User: I'd like to learn what makes a binder better against one bacterial protein, an AAA+ ATPase domain-containing protein. Which part of its surface does the binder cover?
Target sequence: MATRLAKERAMPSIDQIARQYRSLCLTAIAEHLPTLLGQAETHESSYLQFAESLVEHEQRQRNAKRIEQNRKRAGFPLLKSLEEFDYRFQTTISKREVNSLLDFGFIDNRDNVVFIGPPGVGKTHLAIGIGLKAIDAGYKVSFNTALGLMEVLELAELKGELKKKINQLLKFDVLIIDELGYLPMNKQGMHNLFQLINALYEYRSVILTTNKEFTNWGEFFIDDNVAVPIVDRIIHHSHIFMLGGESYRLKSKLNQAS
Starting binder: SRRRRRARALMLFILIMLITLFNLLTEAKAAVKKDGGDELAKEIIEIIEEGLKEFEEELKKMSDDEDEEVLEEAAEVIEKTLEKVEKKKKKKSR

Co-folded model of the target and the binder:
């Protein structure tokens, strides 16, 4: 017959050991200790193999928790994975082109990515999906609508905290600026945006989505000979992806731009 | 490289400002089509078209795709154009 309470201290319980692991901030081990012990007994693990399994379990759980926190901090309006993106319905961008961004060389090089196309073609889905993959790879991402970002900067400026807010944004490796289009900008808004872009340009990457097609820009300029050089410069110096459904309209306007 | 990243930052800023100018110009032209006596819209069109002409003239000075000095001057032209439009709109509210 086991002694009473194992006579109070003759044999530590799993619960006592789990509390000790928790007191050392090793909560993943503490939560799964019975399972880890059972697996070690089933596999007849050496003491060294068991010690390794404890460390590996804690490391995996800490990494998973950190990724989950980074997903929460990103502020995505919806969680849209790249696996959910249907390339069969959006044929103007290939899976290979999207996959070429997933080595995250553009983040390491501090390059920008621009998705351009009409509403409803999946620009926001791609930006969020790439952002989720970047978080899984260990990058910090922030999602912002263009209007929401301008409002945050304006509020920070009114509080005298613009520099502080920009520094907070610099802690992210990637800023997503979604739905850039009509911006009702005043002089202060342009100043705030310029301050942010100046702070970002050497250190962080931007993913931008916009529904303004370059081909409409030919109506914008007085001299059509200028529109082509502007579009060419923008295209050559950015990772620009044109999504559209393809209408003959997009093809026709690109012929003018070339 | 640092020059390449600087030029890309200037292009991003110019892209944002051009989108804003395009929307303002389109809006003003639509207003004149609806009401040919809309003097505010006519003044906004003139301001933007002059600014775009100056912007085009600055871009013609570019020696290569990464001419930061020209891009900076071109961006300043657009900024001043947007400021003029904003000031004109504020005067109309009276």
């Amino acid at each position: 017959m086991a002694t009473r309470l194992a006579k109070e201290r003759a044999m530590p319980s799993i619960d006592q050991i789990a509390r000790q692991y928790r007191s050392l901030c090793l909560t993943a081990i503490a939560e799964h200790l019975p399972t880890l012990l059972g697996q070690a007994e089933t596999h007849e693990s050496s003491y060294l193999q068991f010690a390794e399994s404890l460390v590996e379990h804690e490391q995996r759980q800490r990494n998973a928790k950190r990724i989950e926190q980074n997903r929460k901090r990103a502020g995505f309006p919806l969680l849209k994975s790249l696996e959910e993106f249907d390339y069969r319905f959006q044929t103007t961008i290939s899976k290979r082109e999207v996959n070429s961004l997933l080595d995250f060389g553009f983040i390491d090089n501090r390059d920008n990515v621009v998705f351009i196309g009409p509403p409803g073609v999946g620009k926001t889905h791609l930006a969020i999906g790439i952002g989720l993959k970047a978080i899984d790879a260990g990058y910090k991402v922030s999602f912002n609508t263009a209007l929401g970002l301008m409002e945050v900067l304006e509020l920070a400026e009114l509080k005298g905290e613009l520099k502080k807010k920009i520094n907070q944004l610099l802690k992210f490796d990637v800023l997503i600026i979604d739905e850039l289009g009509y911006l009702p900008m005043n002089k202060q808004g342009m100043h705030n945006l310029f301050q942010l872009i100046n702070a970002l340009y050497e250190y962080r990457s931007v993913i931008l989505t916009t529904n303004k097609e370059f081909t409409n820009w030919g109506e914008f300029f007085i001299d059509d000979n200028v529109a082509v050089p502007i579009v060419d410069r923008i295209i050559h110096h950015s990772h620009i992806f044109m999504l559209g459904g393809e209408s003959y309209r997009l093809k026709s306007k690109l012929n003018q731009a070339s | 490289s640092r020059r390449r990243r600087r030029a890309r930052a200037l292009m991003l800023f110019i892209l944002i400002m051009l989108i804003t100018l395009f929307n303002l110009l389109t809006e003003a032209k639509a207003a004149v089509k609806k009401d040919g006596g809309d003097e505010l819209a006519k003044e906004i069109i003139e301001i933007i078209e002059e600014g775009l002409k100056e912007f085009e003239e600055e871009l013609k000075k570019m020696s290569d795709d990464e001419d930061e000095e020209v891009l900076e001057e071109a961006a300043e032209v657009i900024e001043k154009t947007l400021e003029k439009v904003e000031k004109k709109k504020k005067k109309k509210s009276r």

Advisor: It covers a largely greasy groove. On the target, L180, M190, L193, F194 and I197 line one part, W217, F220 and F221 another, and I230 and I234 a third. Charged residues such as K187, E202, K212 and R233 sit among them. The binder lays its first helix along this surface, with helices 2 and 3 adding contacts at the sides. Nothing here is measured: the structures are predicted, and each effect on binding is a computer's estimate, judged from how a structure prediction model rates the interface.

User: Start with the mutant M11Y + T20N. Both positions are on helix 1.

Advisor: It is predicted to improve binding, so both mutations enter the working design. M11 touches only the target's I234; Y11 reaches R233, I234 and H237. T20 makes light contact with L183 and M185, while the N20 side chain hydrogen-bonds to the backbone of L183. A plausible reason is that both new side chains add polar groups where the target can use them, but the two effects aren't separated.

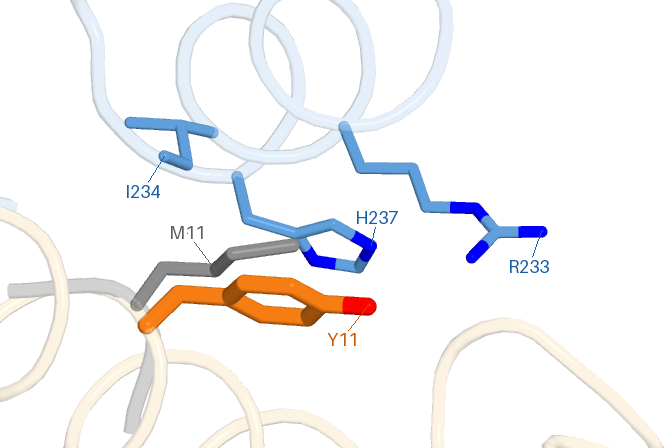
Close-up of M11Y, with the old side chain gray, the new one orange, and target residues R233, I234 and H237 blue. Only one of the repeated predictions is pictured each time, with dashes for its possible hydrogen bonds; the description keeps to bonds found in a majority of the models.

User: Next, N23F + L59M, on helices 1 and 2?

Advisor: This mutant is strongly disfavored by the calculation, and the working design stays as it was. N23 lightly touches the target's G181, Y182 and K212, and L59 rests against I230. With the pair replaced, the model no longer places the binder with confidence, so there are no new contacts to explain the result or to say which mutation matters.

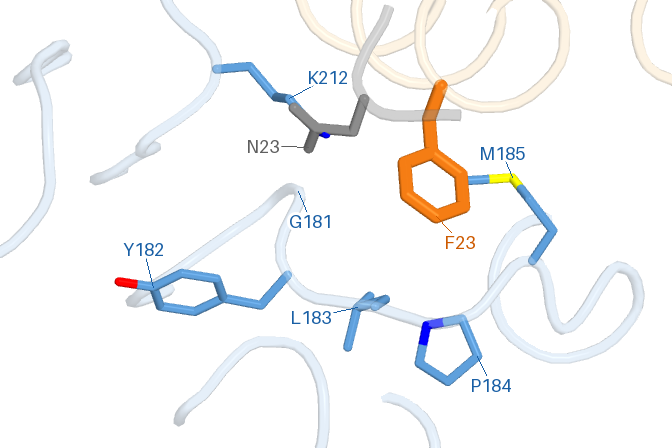
Close-up of N23F beside target residues G181, Y182, L183, P184, M185 and K212.

User: And E27R + K29R + L59M?

Advisor: Predicted affinity decreases sharply, and none of the three is kept. Before the change, E27 has no steady contact with the target, K29 only grazes F220, and L59 sits on I230. Again the model finds no trustworthy placement, and the earlier contacts don't account for so large a drop.

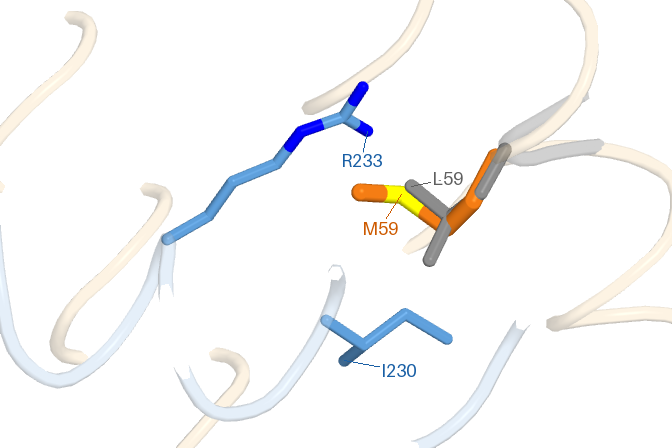
Close-up of L59M, laid onto the earlier design's pose, beside target residues I230 and R233.

User: What does I16Y + F22M + L59I do?

Advisor: It is predicted to be deleterious, so the working design is unchanged. Y16 keeps I16's contacts with the target's L180 and L193 and adds L183. M22 gives up F221 but gains N216, and I59 adds V226 to I230. Contacts are mostly kept or gained, so they don't explain the loss. Tyrosine's extra bulk at 16 may fit poorly, though that is only an inference.

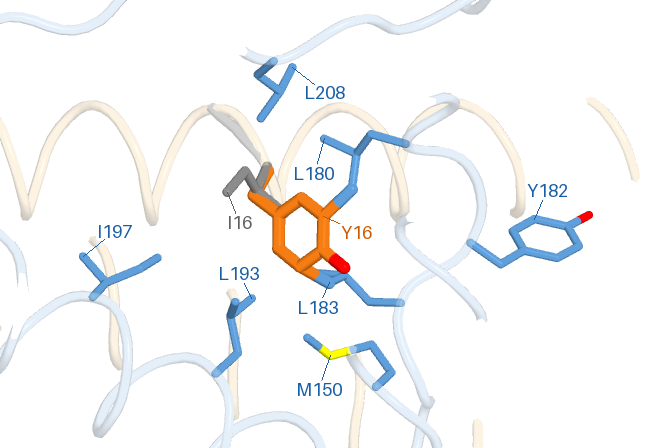
Close-up of I16Y beside target residues M150, L180, Y182, L183, L193, I197 and L208.

User: Now E56L on helix 2 with E83D on helix 3.

Advisor: The pair is favored by the calculation and joins the working design. E56 lies against F221 and V226, and its side chain hydrogen-bonds to the backbone of I222. L56 gives up that bond and rests on F221 and I230 instead. D83 touches K187 more lightly than E83 did. The likely gain is a greasy side chain among greasy neighbors, although E83D could also contribute.

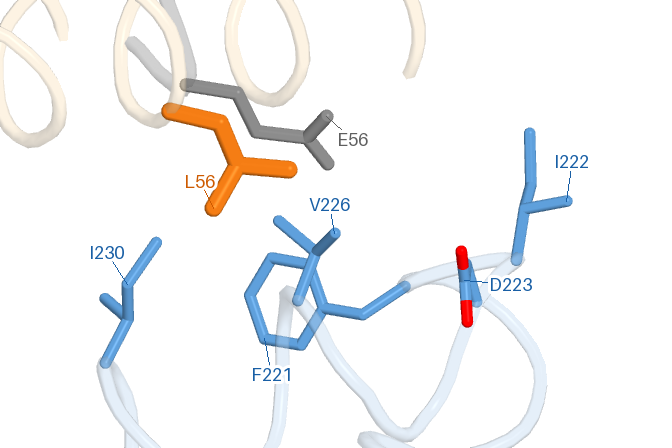
Close-up of E56L beside target residues F221, I222, D223, V226 and I230.

User: How about I16S + F22M?

Advisor: This one is predicted to destabilize the complex severely, and the working design stays put. I16 rests on the target's L180, and F22 on W217, F220 and F221. The mutant has no reliable predicted placement. Small, polar serine probably suits a greasy spot badly, but F22M changes at the same time and may share the blame.

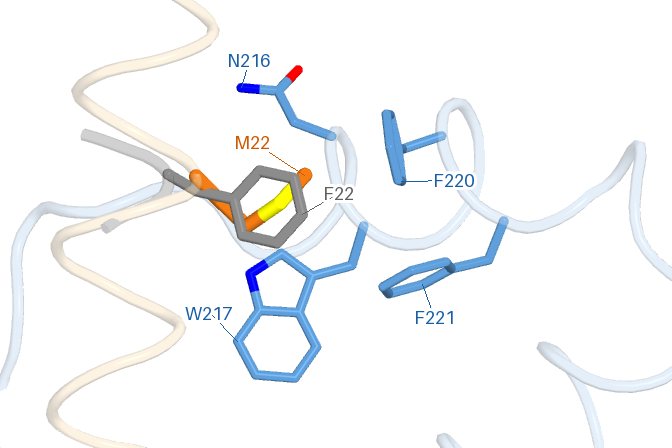
Close-up of F22M beside target residues N216, W217, F220 and F221.

User: Then N23F returns, this time with E79M + E86Y + K89Y on helix 3.

Advisor: Predicted affinity increases, and all four mutations are carried forward. F23 contacts Y182 as well as K212, and Y86 settles against P184, M185 and N186, where E86 made only light contact. M79 stays on M190, as E79 did, while Y89 has no steady contact. The added aromatic surface is a reasonable explanation. N23F therefore appears in both a losing and a winning mutant, so its effect seems to depend on its surroundings.

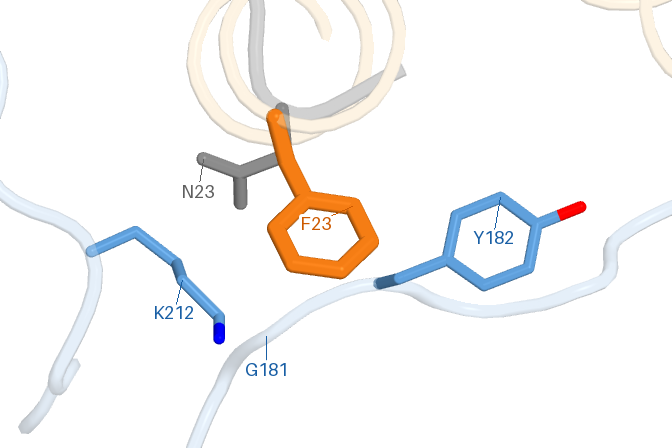
Close-up of N23F beside target residues G181, Y182 and K212.

User: What about R2A + R5F + F13A, all on helix 1?

Advisor: It is predicted to be highly deleterious, and nothing is kept. R2 has a salt bridge with the target's E202, R5 lies against R110 and Y201, and F13 sits among L193, F194 and I197. No confident placement remains afterwards. Alanine at 13 removes most of a large greasy side chain, which may matter most, but the trio can't be untangled.

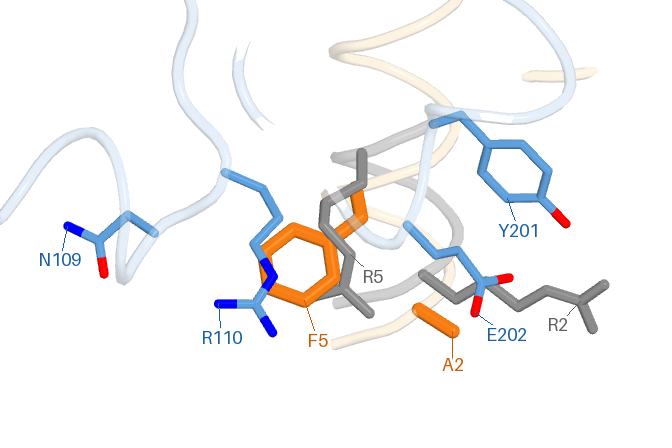
Close-up of R5F and R2A beside target residues N109, R110, Y201 and E202.

User: And R8F + L10T?

Advisor: The calculation disfavors it, so R8 and L10 remain. R8 loses its salt bridge with the target's D111, and F8 rests on H237 instead. T10 has no steady contact, whereas L10 lies against F194. Losing a charge pair and a greasy contact together plausibly accounts for the result.

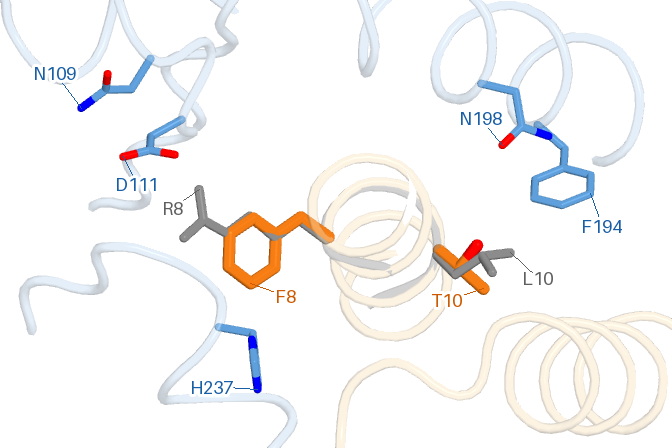
Close-up of R8F and L10T beside target residues N109, D111, F194, N198 and H237.

User: F13W + L59Y?

Advisor: Binding is predicted to be impaired, and the working design doesn't change. W13 holds on to L193, F194 and I197 and adds M190, while Y59 stays on I230. Elsewhere, the binder's M17 loses M185 and M190. Tryptophan's greater size may disturb that neighborhood, since the contacts at 13 and 59 themselves look intact.

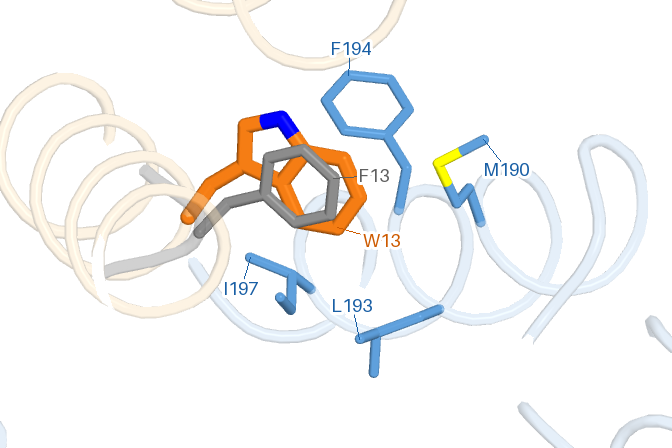
Close-up of F13W beside target residues M190, L193, F194 and I197.

User: M17V on helix 1 plus L52K on helix 2?

Advisor: Predicted to be strongly deleterious; neither is adopted. V17 has no steady contact, where M17 touches the target's M185 and M190. K52 actually gains, lying against F220 and F221 with a side-chain hydrogen bond to the backbone of F220. Valine is shorter than methionine and may simply not reach.

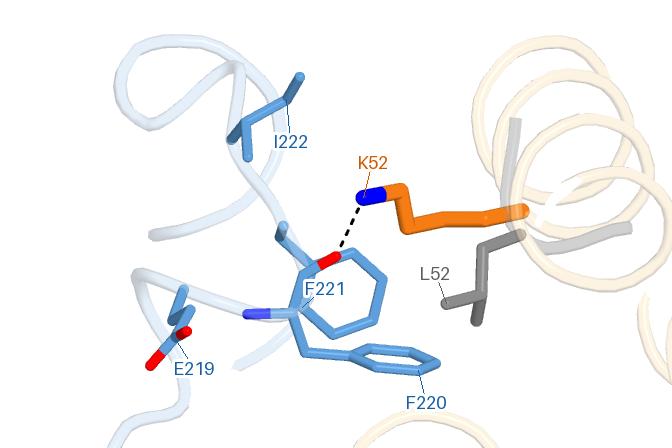
Close-up of L52K beside target residues E219, F220, F221 and I222.

User: R6Y + I16Y?

Advisor: This mutant causes a large drop in predicted affinity, so R6 and I16 stay. R6 hydrogen-bonds to the target's N198 and touches Y201; Y6 lies against F194 and N198. Y16 keeps L180 and L193. The contacts don't settle the cause, though I16Y has now been in two losing mutants, consistent with tyrosine being too bulky there.

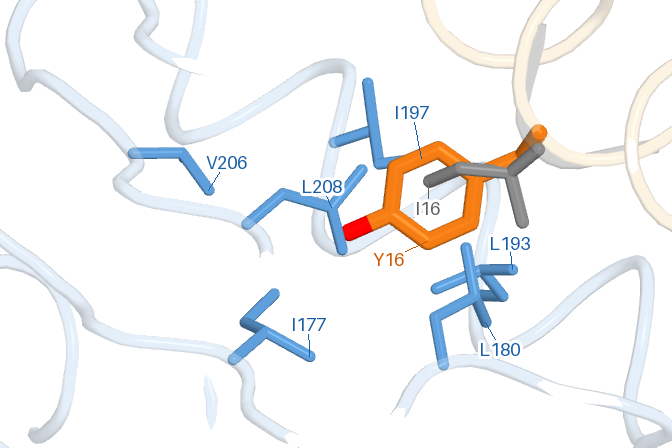
Close-up of I16Y beside target residues I177, L180, L193, I197, V206 and L208.

User: Now R6Y + L59M + K80D, one mutation on each helix.

Advisor: It is predicted to be beneficial, and all three enter the working design. Y6 makes the same contacts as in the previous mutant, with F194 and N198. M59 touches I234 as well as I230. D80 forms a salt bridge with the target's K187, where K80 had no steady contact. Swapping a like charge for an opposite one near K187 is a plausible source of the gain, but the three aren't tested apart.

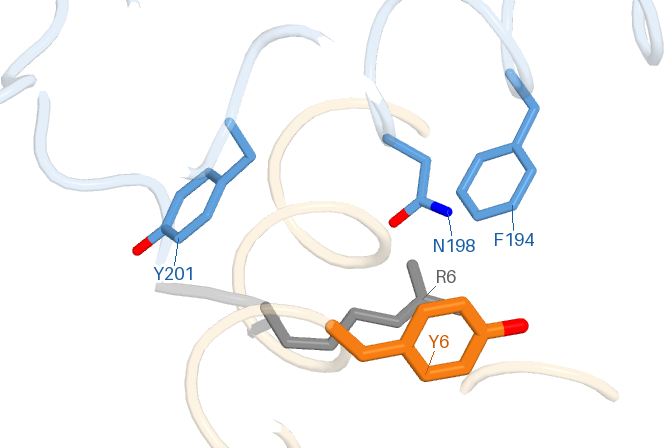
Close-up of R6Y beside target residues F194, N198 and Y201.

User: And Y6W + F13L + F23E + E49G?

Advisor: The complex is predicted to be greatly destabilized, and the working design is kept. W6 swaps N198 for Y201. L13 loses M190, E23 gains a salt bridge with K212 but drops G181, and position 49 has no steady contact before or after. Smaller leucine may fill the site at 13 less well, yet any of the four could be responsible.

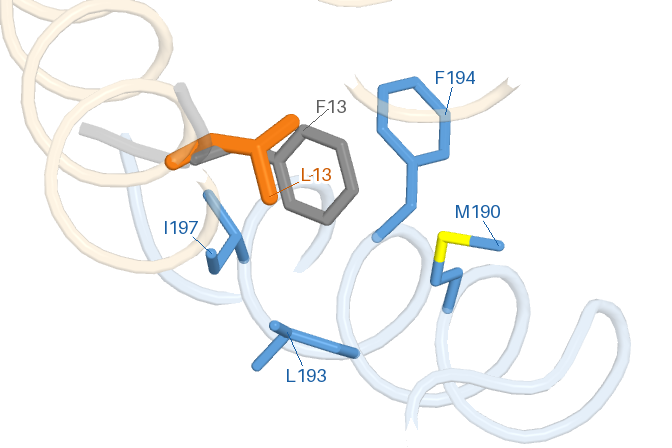
Close-up of F13L beside target residues M190, L193, F194 and I197.

User: So which design comes out best overall?

Advisor: The mutant with R6Y + L59M + K80D, built on the earlier gains. It is predicted to bind far better than the starting design, with a confidently modelled interface, though whether it really binds is unknown.
Best design: SRRRRYARALYLFILIMLINLFFLLTEAKAAVKKDGGDELAKEIIEIIEEGLKEFLEEMKKMSDDEDEEVLEEAAEVIMDTLDKVYKKYKKKSR

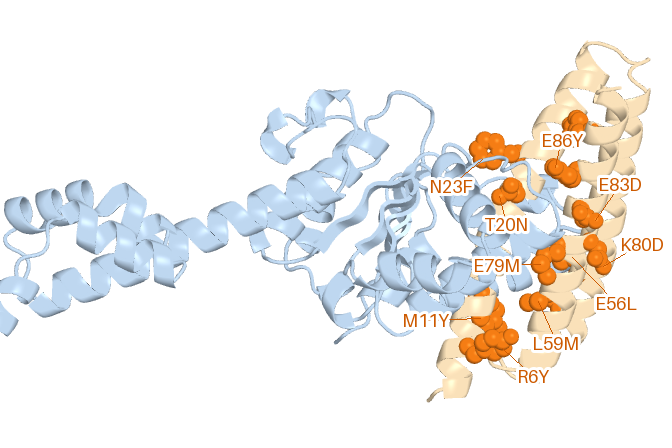
The whole final complex, with the target pale blue, the binder pale orange, and side chains that differ from the start as orange spheres.

User: What does this target want from a binder, then?

Advisor: The predictions favor a greasy first helix. L10, F13, I16 and M17 cover the target's L180, M190, L193, F194 and I197. At 13, alanine, leucine and tryptophan all sit in losing mutants, so phenylalanine is the safest choice; at 16, the same goes for isoleucine over tyrosine or serine. Polar threonine at 10 and shorter valine at 17 are best avoided, with the caution that each was tested alongside another mutation.

Around that core, tyrosine at 11 suits R233, I234 and H237, and asparagine at 20 suits the backbone near L183. Aromatics at 6, 23 and 86 fit the best design, though 6 and 23 also changed in losing mutants. On helix 2, leucine at 56 looks better than glutamate beside F221 and I230. Methionine at 59 works in the best design but also appears in two losing ones, so its value depends on context. On helix 3, acids at 80 and 83 face K187, and a positive charge there is a poor match.